# Mutating a minibinder against a DNA-(apurinic or apyrimidinic site) lyase

The target was a DNA-(apurinic or apyrimidinic site) lyase from Actinomycetota.

Target sequence: MPAALRTALLGKKMVRFEAPYTDSILPQVGHTIEEVRNLDRSIEIIWDNGIVLNTRMKIASSWDVYRNGDTWRRDSAHADVLIDVQDWVAVCFNTPEIDVYHDFDPRRHPILGKLGPDLTHVDADIEEAVDRMMDYEERDETVAEVLLDQRVVRGVSNVFRCEILWACELHPWANIGTLKRAECRELLMLAQEMLQNADTSSNNLAIYGRQGKSCVRCGDVVKVNHHGEANRVLYWCVGCQTAHEPLVRPNFTPLYIERDANMGDSHPAAKQFMNEIISLRDVG

Starting binder sequence: SGDDDEEYNRRMFEIVKAEYDSLLASSKALRRKFAGDPEIADVLDEAIDEMEDIKKDIGGYPWKELSYIIGLIINFIVNEISKIKANR

Predicted structure:
């Protein structure tokens, strides 16, 4: 099973991820699976941006691999994780212990193993944070996602991510690779100022939670979308947040096919267990 | 019809649940018999604990899925005993 999972997934670009019963960050579509590890009672899947999915495996748990269009061997009602790549669907069944996190091992990712400056502190090293933004490996990643990446900066909540992007008139899908160093510095200095002077009452927020209402700056209607690998809500103004607007959108189609399970072999399992245990004494 | 399918699924669930309960009871009997062997006891405890957890909400499992789980439990016990044998 782990060998088939590695063969199907390793080196492949993910086109869909679902884990309906987890609150954690999610692996991002478009990233390539870098490793599949079989640990004692766990399976880890690692993407090229340092995201790790760890599934703790119980006896009734399995990772199954199917070709697109195949009938699944287990009931889809018990599928807890689904990963689509070009020719394969990998499905994890009956695993209630799912953890998704960033890998901070500096030997693999020298900058990933070190947390960024905490912008809520007056002593935050803004130039270090600027360096981390400018050195961000995935140049087509969004500024919106980079602001929530603790390897770049800490202290930015989703509320303040929305407010900062609005204040900078930055398009929610702006790519980090399009920002000049001076623009990154201005963004981060403003972020620090806003976080240190924070008042999160709804009366003082310019954009967050205001879908359907008029933008306080330009009067256009505030929109809401899900954004990025964490799938967080993002409030934004189409009329004034136009800086660095990107040109490209991803697309994919999910596939679910159920396969009939084989009937379990209940006869003569207890006798088989006994015979195997008794034979241990004879090996001696 | 849907009523006929519902009755068939109910009957199959009763059959498969009876097999599940028989496997659980037999595993408990073996656990008591081999209480003096920590490695065997640990394998049987793990299987029994998981079967008891599933049993708490056993009505939420379609019979085909429960039948598949029975097979996984049996394979686990056989494979773990085989590992113990290879190391002794």
């Amino acid at each position: 099973m782990p060998a088939a999972l590695r063969t199907a997934l390793l080196g492949k670009k993910m086109v869909r991820f679902e884990a309906p019963y987890t609150d954690s960050i999610l692996p991002q579509v478009g990233h390539t699976i870098e490793e599949v590890r079989n640990l004692d009672r766990s399976i880890e899947i690692i993407w090229d941006n340092g995201i790790v999915l760890n599934t703790r495996m119980k006896i009734a748990s399995s990772w199954d691999v199917y070709r697109n269009g195949d009938t699944w061997r287990r009931d889809s009602a018990h599928a807890d994780v689904l990963i689509d790549v070009q020719d394969w669907v990998a499905v994890c069944f009956n695993t209630p212990e799912i953890d998704v996190y960033h890998d901070f091992d500096p030997r693999r990712h020298p900058i990933l193993g070190k947390l960024g400056p905490d912008l809520t502190h007056v002593d935050a090293d803004i130039e270090e944070a600027v360096d981390r933004m400018m050195d961000y490996e995935e140049r087509d990643e969004t500024v919106a996602e980079v602001l929530l990446d603790q390897r770049v900066v800490r202290g930015v909540s989703n509320v303040f991510r929305c407010e900062i992007l609005w204040a900078c008139e930055l398009h929610p899908w702006a790519n980090i690779g399009t920002l000049k160093r001076a623009e990154c510095r201005e963004l981060l200095m403003l972020a620090q100022e806003m976080l240190q002077n924070a008042d999160t009452s709804s009366n003082n927020l310019a954009i967050y939670g205001r879908q359907g209402k008029s933008c306080v700056r330009c009067g256009d209607v505030v929109k809401v979308n899900h954004h990025g690998e964490a799938n967080r809500v993002l409030y934004w103004c189409v009329g004034c947040q136009t800086a660095h607007e990107p040109l490209v959108r991803p697309n994919f189609t999910p596939l679910y096919i159920e396969r009939d399970a084989n009937m379990g072999d209940s006869h003569p399992a207890a006798k088989q267990f006994m015979n195997e245990i008794i034979s241990l004494r004879d090996v001696g | 019809s849907g009523d006929d399918d519902e009755e068939y699924n109910r009957r199959m669930f009763e059959i498969v649940k009876a097999e599940y309960d028989s496997l659980l009871a037999s595993s408990k009997a073996l656990r008591r018999k081999f209480a003096g062997d920590p490695e065997i006891a640990d394998v049987l405890d793990e299987a029994i604990d998981e079967m008891e957890d599933i049993k708490k909400d056993i009505g939420g499992y379609p019979w085909k899925e429960l039948s598949y789980i029975i097979g996984l439990i049996i394979n686990f016990i056989v494979n773990e005993i085989s590992k113990i044998k290879a190391n002794r």

All structures and outcomes described here were computed predictions, and none was verified by measurement.

## Round 1: I69M

The mutation I69M replaced an isoleucine in the binder's third helix that rested against target Ala60. The complex was predicted to form about as readily as before. Met69 still touched Ala60 in a shifted pose, suggesting that either hydrophobic side chain could cover this small residue. The starting design remained the reference, the best design so far.

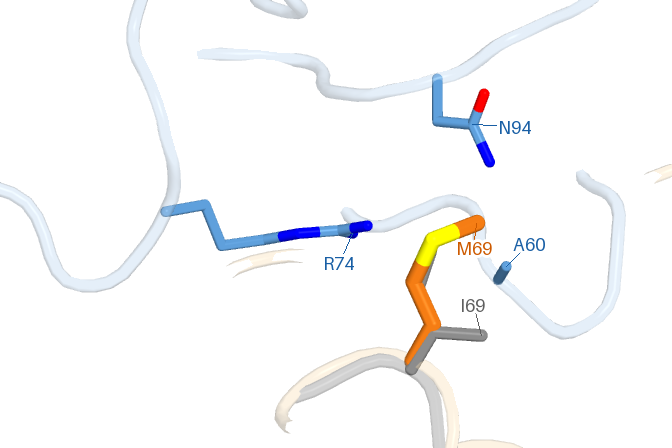
I69M is shown near target Ala60, Arg74 and Asn94, with the old side chain gray, the new one orange and target residues blue. These views use one predicted model apiece and draw its polar contacts as dashes; only those that persist from model to model count as bonds in the text.

## Round 2: Y68D

Binder Tyr68, also in helix 3, lay against target Arg74. When Y68D was introduced, the modelled complex was about as tight as the reference, which was retained. Asp68 formed a salt bridge with target Arg73, while binder Lys33 and Phe34 lost contact with target Met274. The gains and losses may have cancelled.

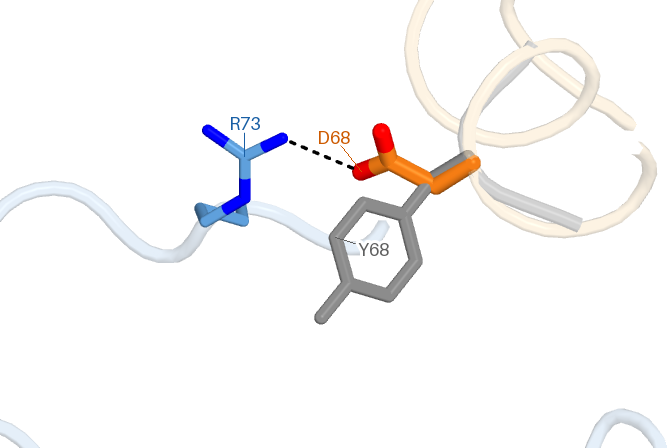
Y68D is shown with target Arg73.

## Round 3: Y68T

The mutation Y68T exchanged the same ring beside target Arg74 for a small polar side chain. The predicted outcome for binding was no appreciable change, and the reference stood. Thr68 also touched Arg74, although the binder adopted a different pose. An aromatic ring seemed dispensable here.

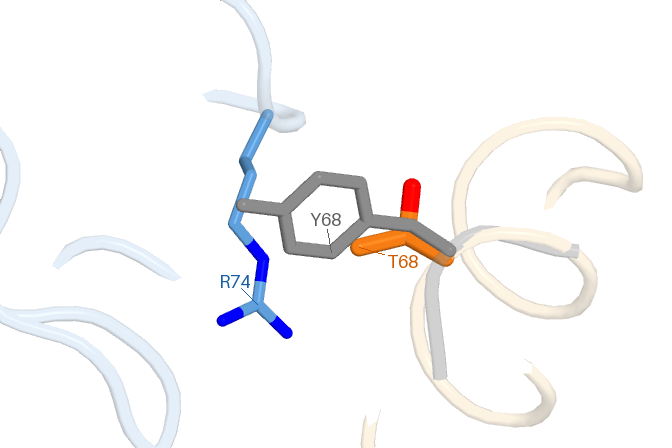
Y68T is shown with target Arg74.

## Round 4: K64G and E65R

K64G and E65R were made together in helix 3. Binder Lys64 had no persistent partner, whereas Glu65 formed a salt bridge with target Arg74, touched His78, and hydrogen-bonded to Asn94 and the Asp75 backbone. The computed outcome was a large loss of binding, and the pair was discarded. The binder could no longer be placed reliably. Charge reversal beside Arg74 or a helix loosened by glycine could have been responsible.

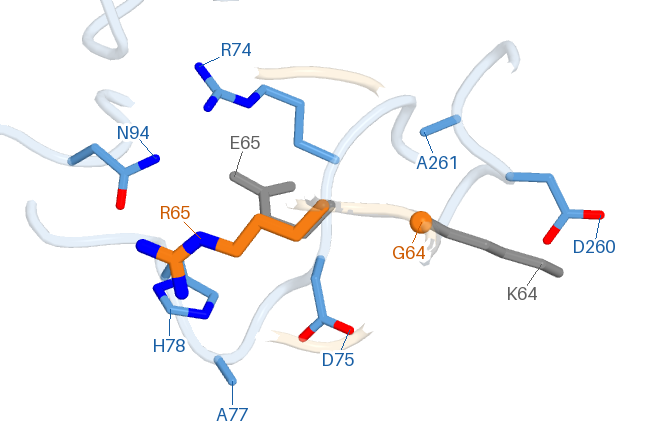
K64G and E65R are shown on the earlier pose, near target Arg74, Asp75, His78 and Asn94.

## Round 5: S67N and I69P

In binder helix 3, Ser67 made no lasting target contact, and Ile69 touched target Ala60. With S67N and I69P in place, predicted binding was far weaker than for the reference, and neither was kept. No dependable pose emerged. Proline lacks the backbone amide hydrogen that a helix needs, making it the likelier cause, though its effect was not isolated.

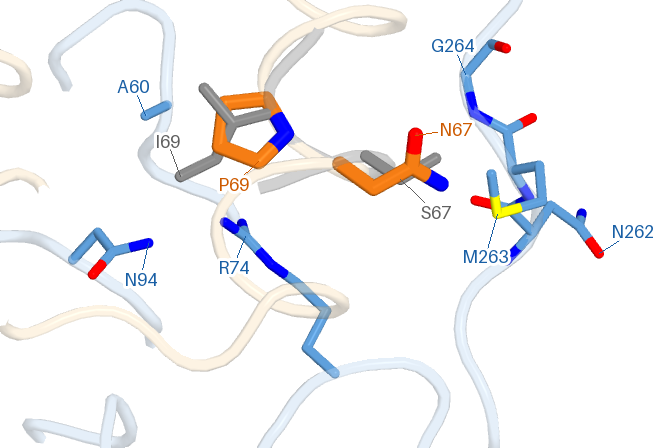
S67N and I69P are shown on the earlier pose, with target residues including Ala60, Arg74 and Asn94.

## Round 6: Y68K

Y68K put a positive charge where the binder's tyrosine had met target Arg74. Following this mutation, the binder was expected to bind more weakly, so tyrosine stayed. The bound arrangement was uncertain. Since aspartate and threonine had been tolerated, repulsion from target Arg73 and Arg74 was a more plausible explanation than loss of the ring.

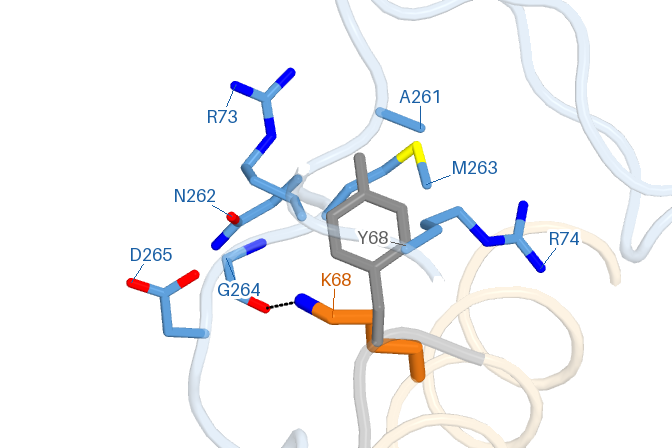
Y68K is shown with target Arg73, Arg74 and the stretch from Ala261 to Asp265.

## Round 7: F76L

F76L shortened a side chain in binder helix 3 that packed against target Ile59. The complex was predicted to form less readily, and the reference was unchanged. There was no trustworthy pose to inspect, but leucine may have covered the hydrophobic Ile59 less fully than the broad phenyl ring.

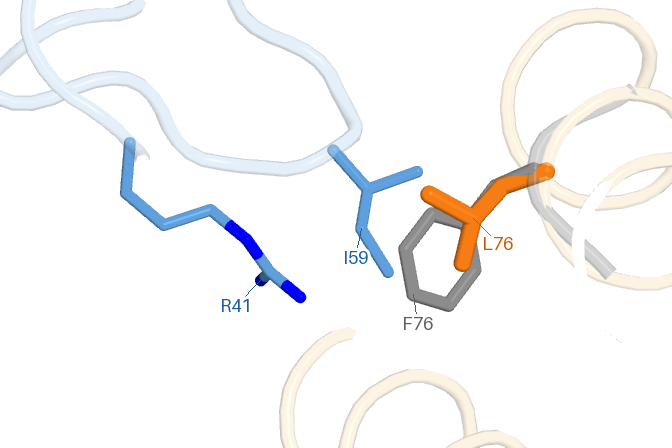
F76L is shown on the earlier pose, beside target Arg41 and Ile59.

## Round 8: I77V

Binder Ile77, next along helix 3, contacted target Phe273. When I77V was introduced, the modelled complex was essentially no different in strength, and the mutation was not adopted. Val77 still reached Phe273, so the extra carbon of isoleucine apparently contributed little.

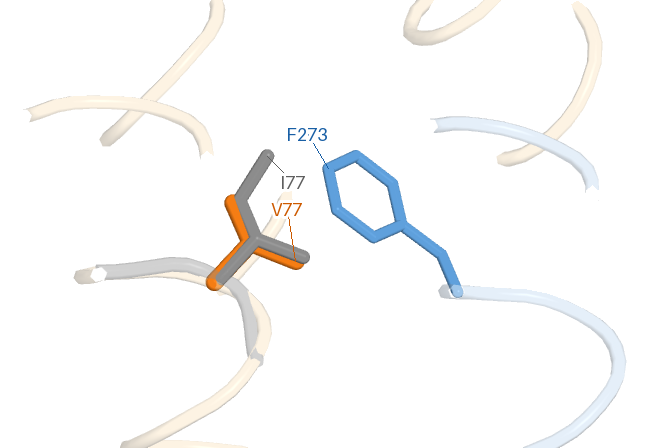
I77V is shown with target Phe273.

## Round 9: R11W and R88M

Two mutations were made to the binder: R11W and R88M. Arg11 in helix 1 had no regular target contact, and the terminal Arg88 only grazed target Leu280. The predicted outcome for binding was an improvement, and this variant became the reference.

Neither new side chain engaged the target steadily. In a shifted pose, binder Glu46, Glu50 and Pro62 gained packing against target Ile59, Ala60 and Asp75, respectively, while binder Phe34 left target Met274 and binder Val78 left target Gln272. These contacts did not reveal how the mutations helped or which mattered.

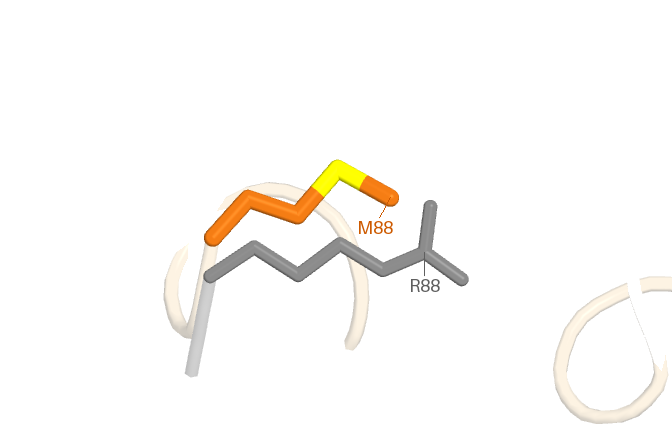
R88M is shown, with no target residue close enough to be drawn.

## Round 10: I73F

I73F enlarged a residue in binder helix 3 that touched target Ile59. The computed outcome was a gain in binding, and the mutation joined the reference. Phe73 reached both Ile59 and Ala60, although binder Glu50 lost its packing against Ala60 as the pose adjusted. The ring probably covered this nonpolar part of the target loop more completely.

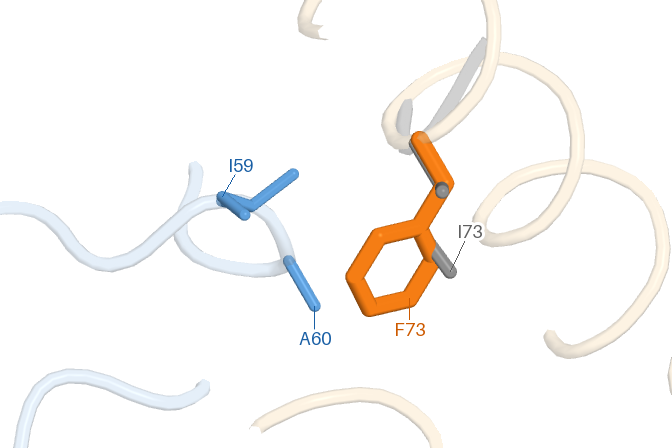
I73F is shown with target Ile59 and Ala60.

## Round 11: E50D

Binder Glu50, in helix 2, lay against target Lys58 and Ile59 and hydrogen-bonded to the backbone of Ile59 and Ala60. With E50D in place, predicted binding was far weaker than for the reference, so glutamate was retained.

Asp50 kept the packing and the bond to Ile59 but lost the bond to Ala60. The pose shifted, and binder Phe73 also slipped off Ala60. Because the charge was unchanged, the shorter reach of aspartate was the likely cause.

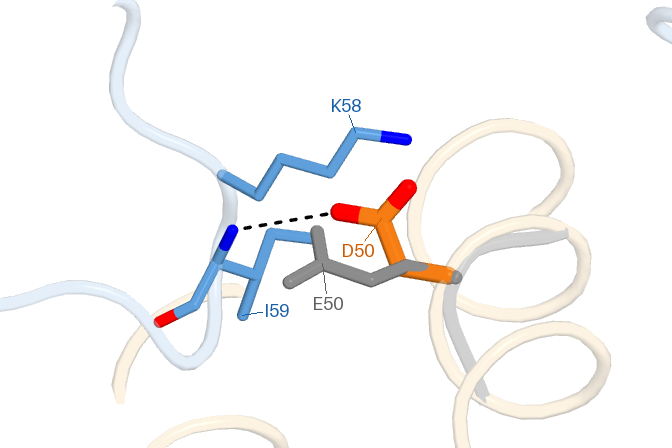
E50D is shown with target Lys58 and Ile59.

## Round 12: Y68W and F76L

By now, binder Tyr68 rested on target Arg73 and Arg74 and hydrogen-bonded to Arg73, while binder Phe76 still met target Ile59. Following Y68W and F76L, the binder was expected to bind much more weakly, and both were dropped.

Trp68 touched both arginines and target Ser62 but lacked the hydrogen bond, and Leu76 stayed against Ile59. F76L had been unfavorable alone in an earlier reference and probably contributed again, leaving the share of tryptophan unclear.

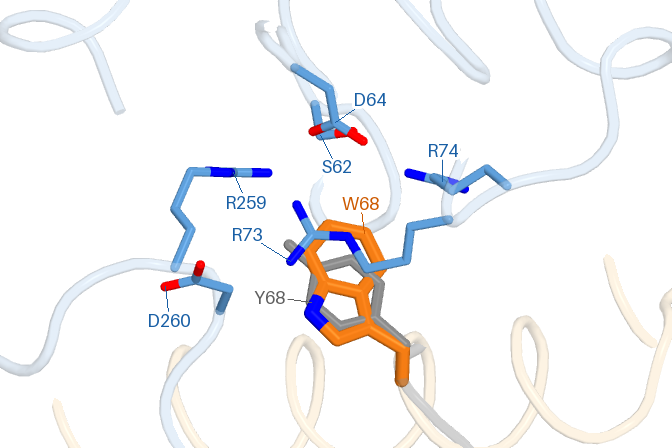
Y68W is shown with target residues including Ser62, Asp64, Arg73 and Arg74.

## Round 13: D37N

D37N neutralized an aspartate in a binder loop near the similarly charged target Asp265. The complex was predicted to form about as readily as the reference, which was kept. Asn37 found no stable partner, suggesting that the repulsion it removed had cost little.

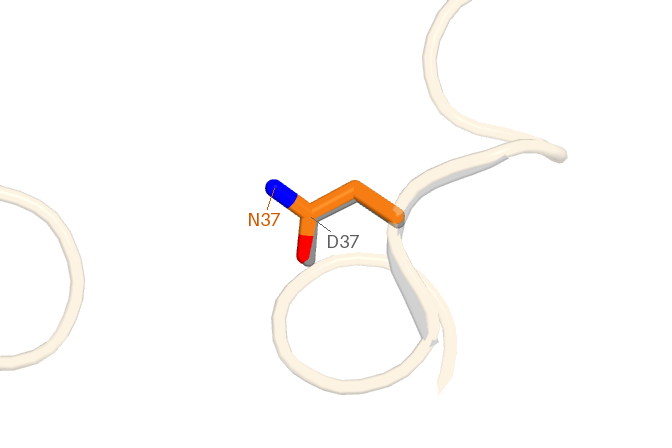
D37N is shown, with no target residue near enough to appear.

## Round 14: K64Y

Binder Lys64, early in helix 3, still made no consistent target contact. When K64Y was introduced, the modelled complex was tighter, and the variant became the reference. Tyr64 packed against target Arg73 and Arg74, and binder Tyr68 gained a hydrogen bond to target Asp64 in the shifted pose. Aromatic rings pair well with arginine, and removing a nearby positive charge may also have helped.

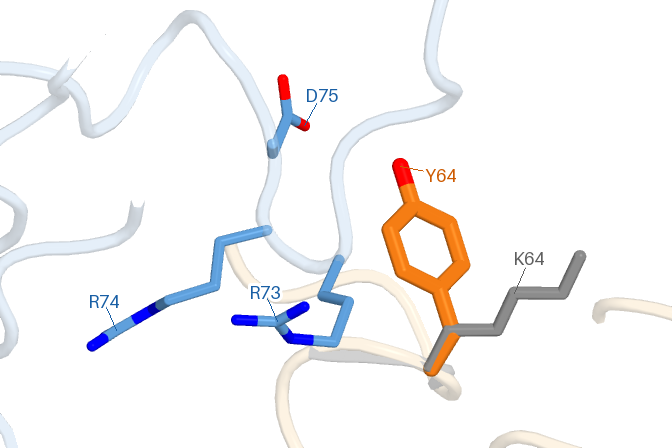
K64Y is shown with target Arg73, Arg74 and Asp75.

## Round 15: L30F

The mutation L30F enlarged a residue in binder helix 1 that leaned on target Phe273. The predicted outcome for binding was no real change, and leucine stayed. Phe30 touched target Gln272 and Glu276 as well as Phe273, but binder Ile74 lost contact with target Met274, perhaps offsetting the gain.

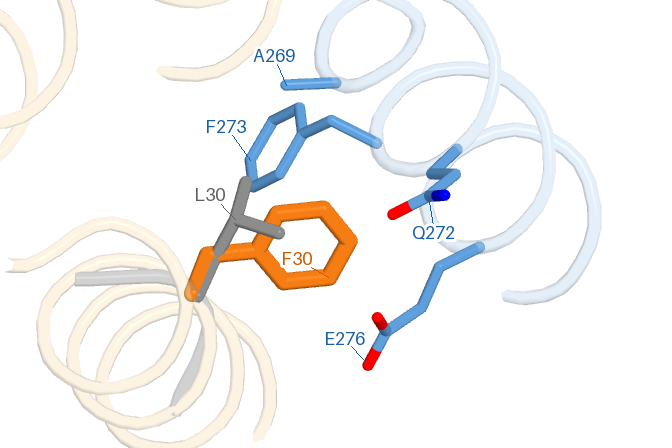
L30F is shown with target Ala269, Gln272, Phe273 and Glu276.

## The resulting design

The best design was the reference from round 14, carrying R11W, K64Y, I73F and R88M. Its predicted binding was far better than that of the starting design, and its interface was modelled with confidence.

Final binder sequence: SGDDDEEYNRWMFEIVKAEYDSLLASSKALRRKFAGDPEIADVLDEAIDEMEDIKKDIGGYPWYELSYIIGLFINFIVNEISKIKANM

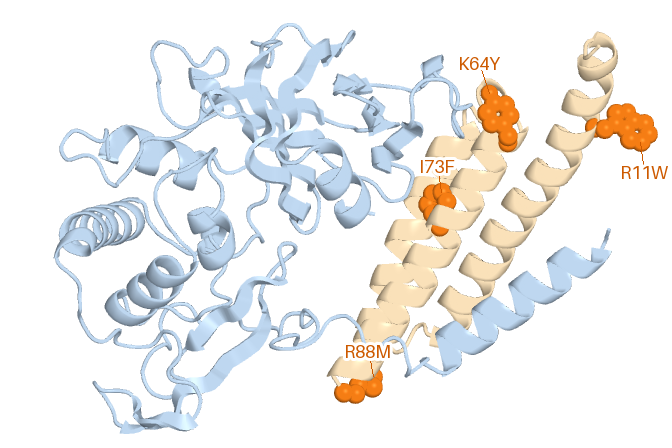
The final complex is shown with the target pale blue, the binder pale orange and the mutated side chains as orange spheres.

## What the target wanted from a binder

Around target Ile59 and Ala60, the predictions favored broad hydrophobic cover from binder Phe73 and Phe76, supported by Ile69 and Leu72. Binder position 50 needed the reach of glutamate to bond with that loop's backbone, while binder Glu46 paired with target Arg41.

Near target Arg73 and Arg74, they favored tyrosine at binder position 64 alongside an acidic Glu65, with tyrosine, aspartate or threonine tolerated at 68. Target Phe273, Met274 and Ile277 met hydrophobic binder residues at 23, 30, 74, 77 and 78, where the size changes tried at 30 and 77 made little difference.

The predictions argued against a shorter acid at binder position 50, leucine at 76 and positive charge at 68. On the less certain evidence of paired mutations, they also discouraged reversing the charge at 65 or introducing proline or glycine early in helix 3.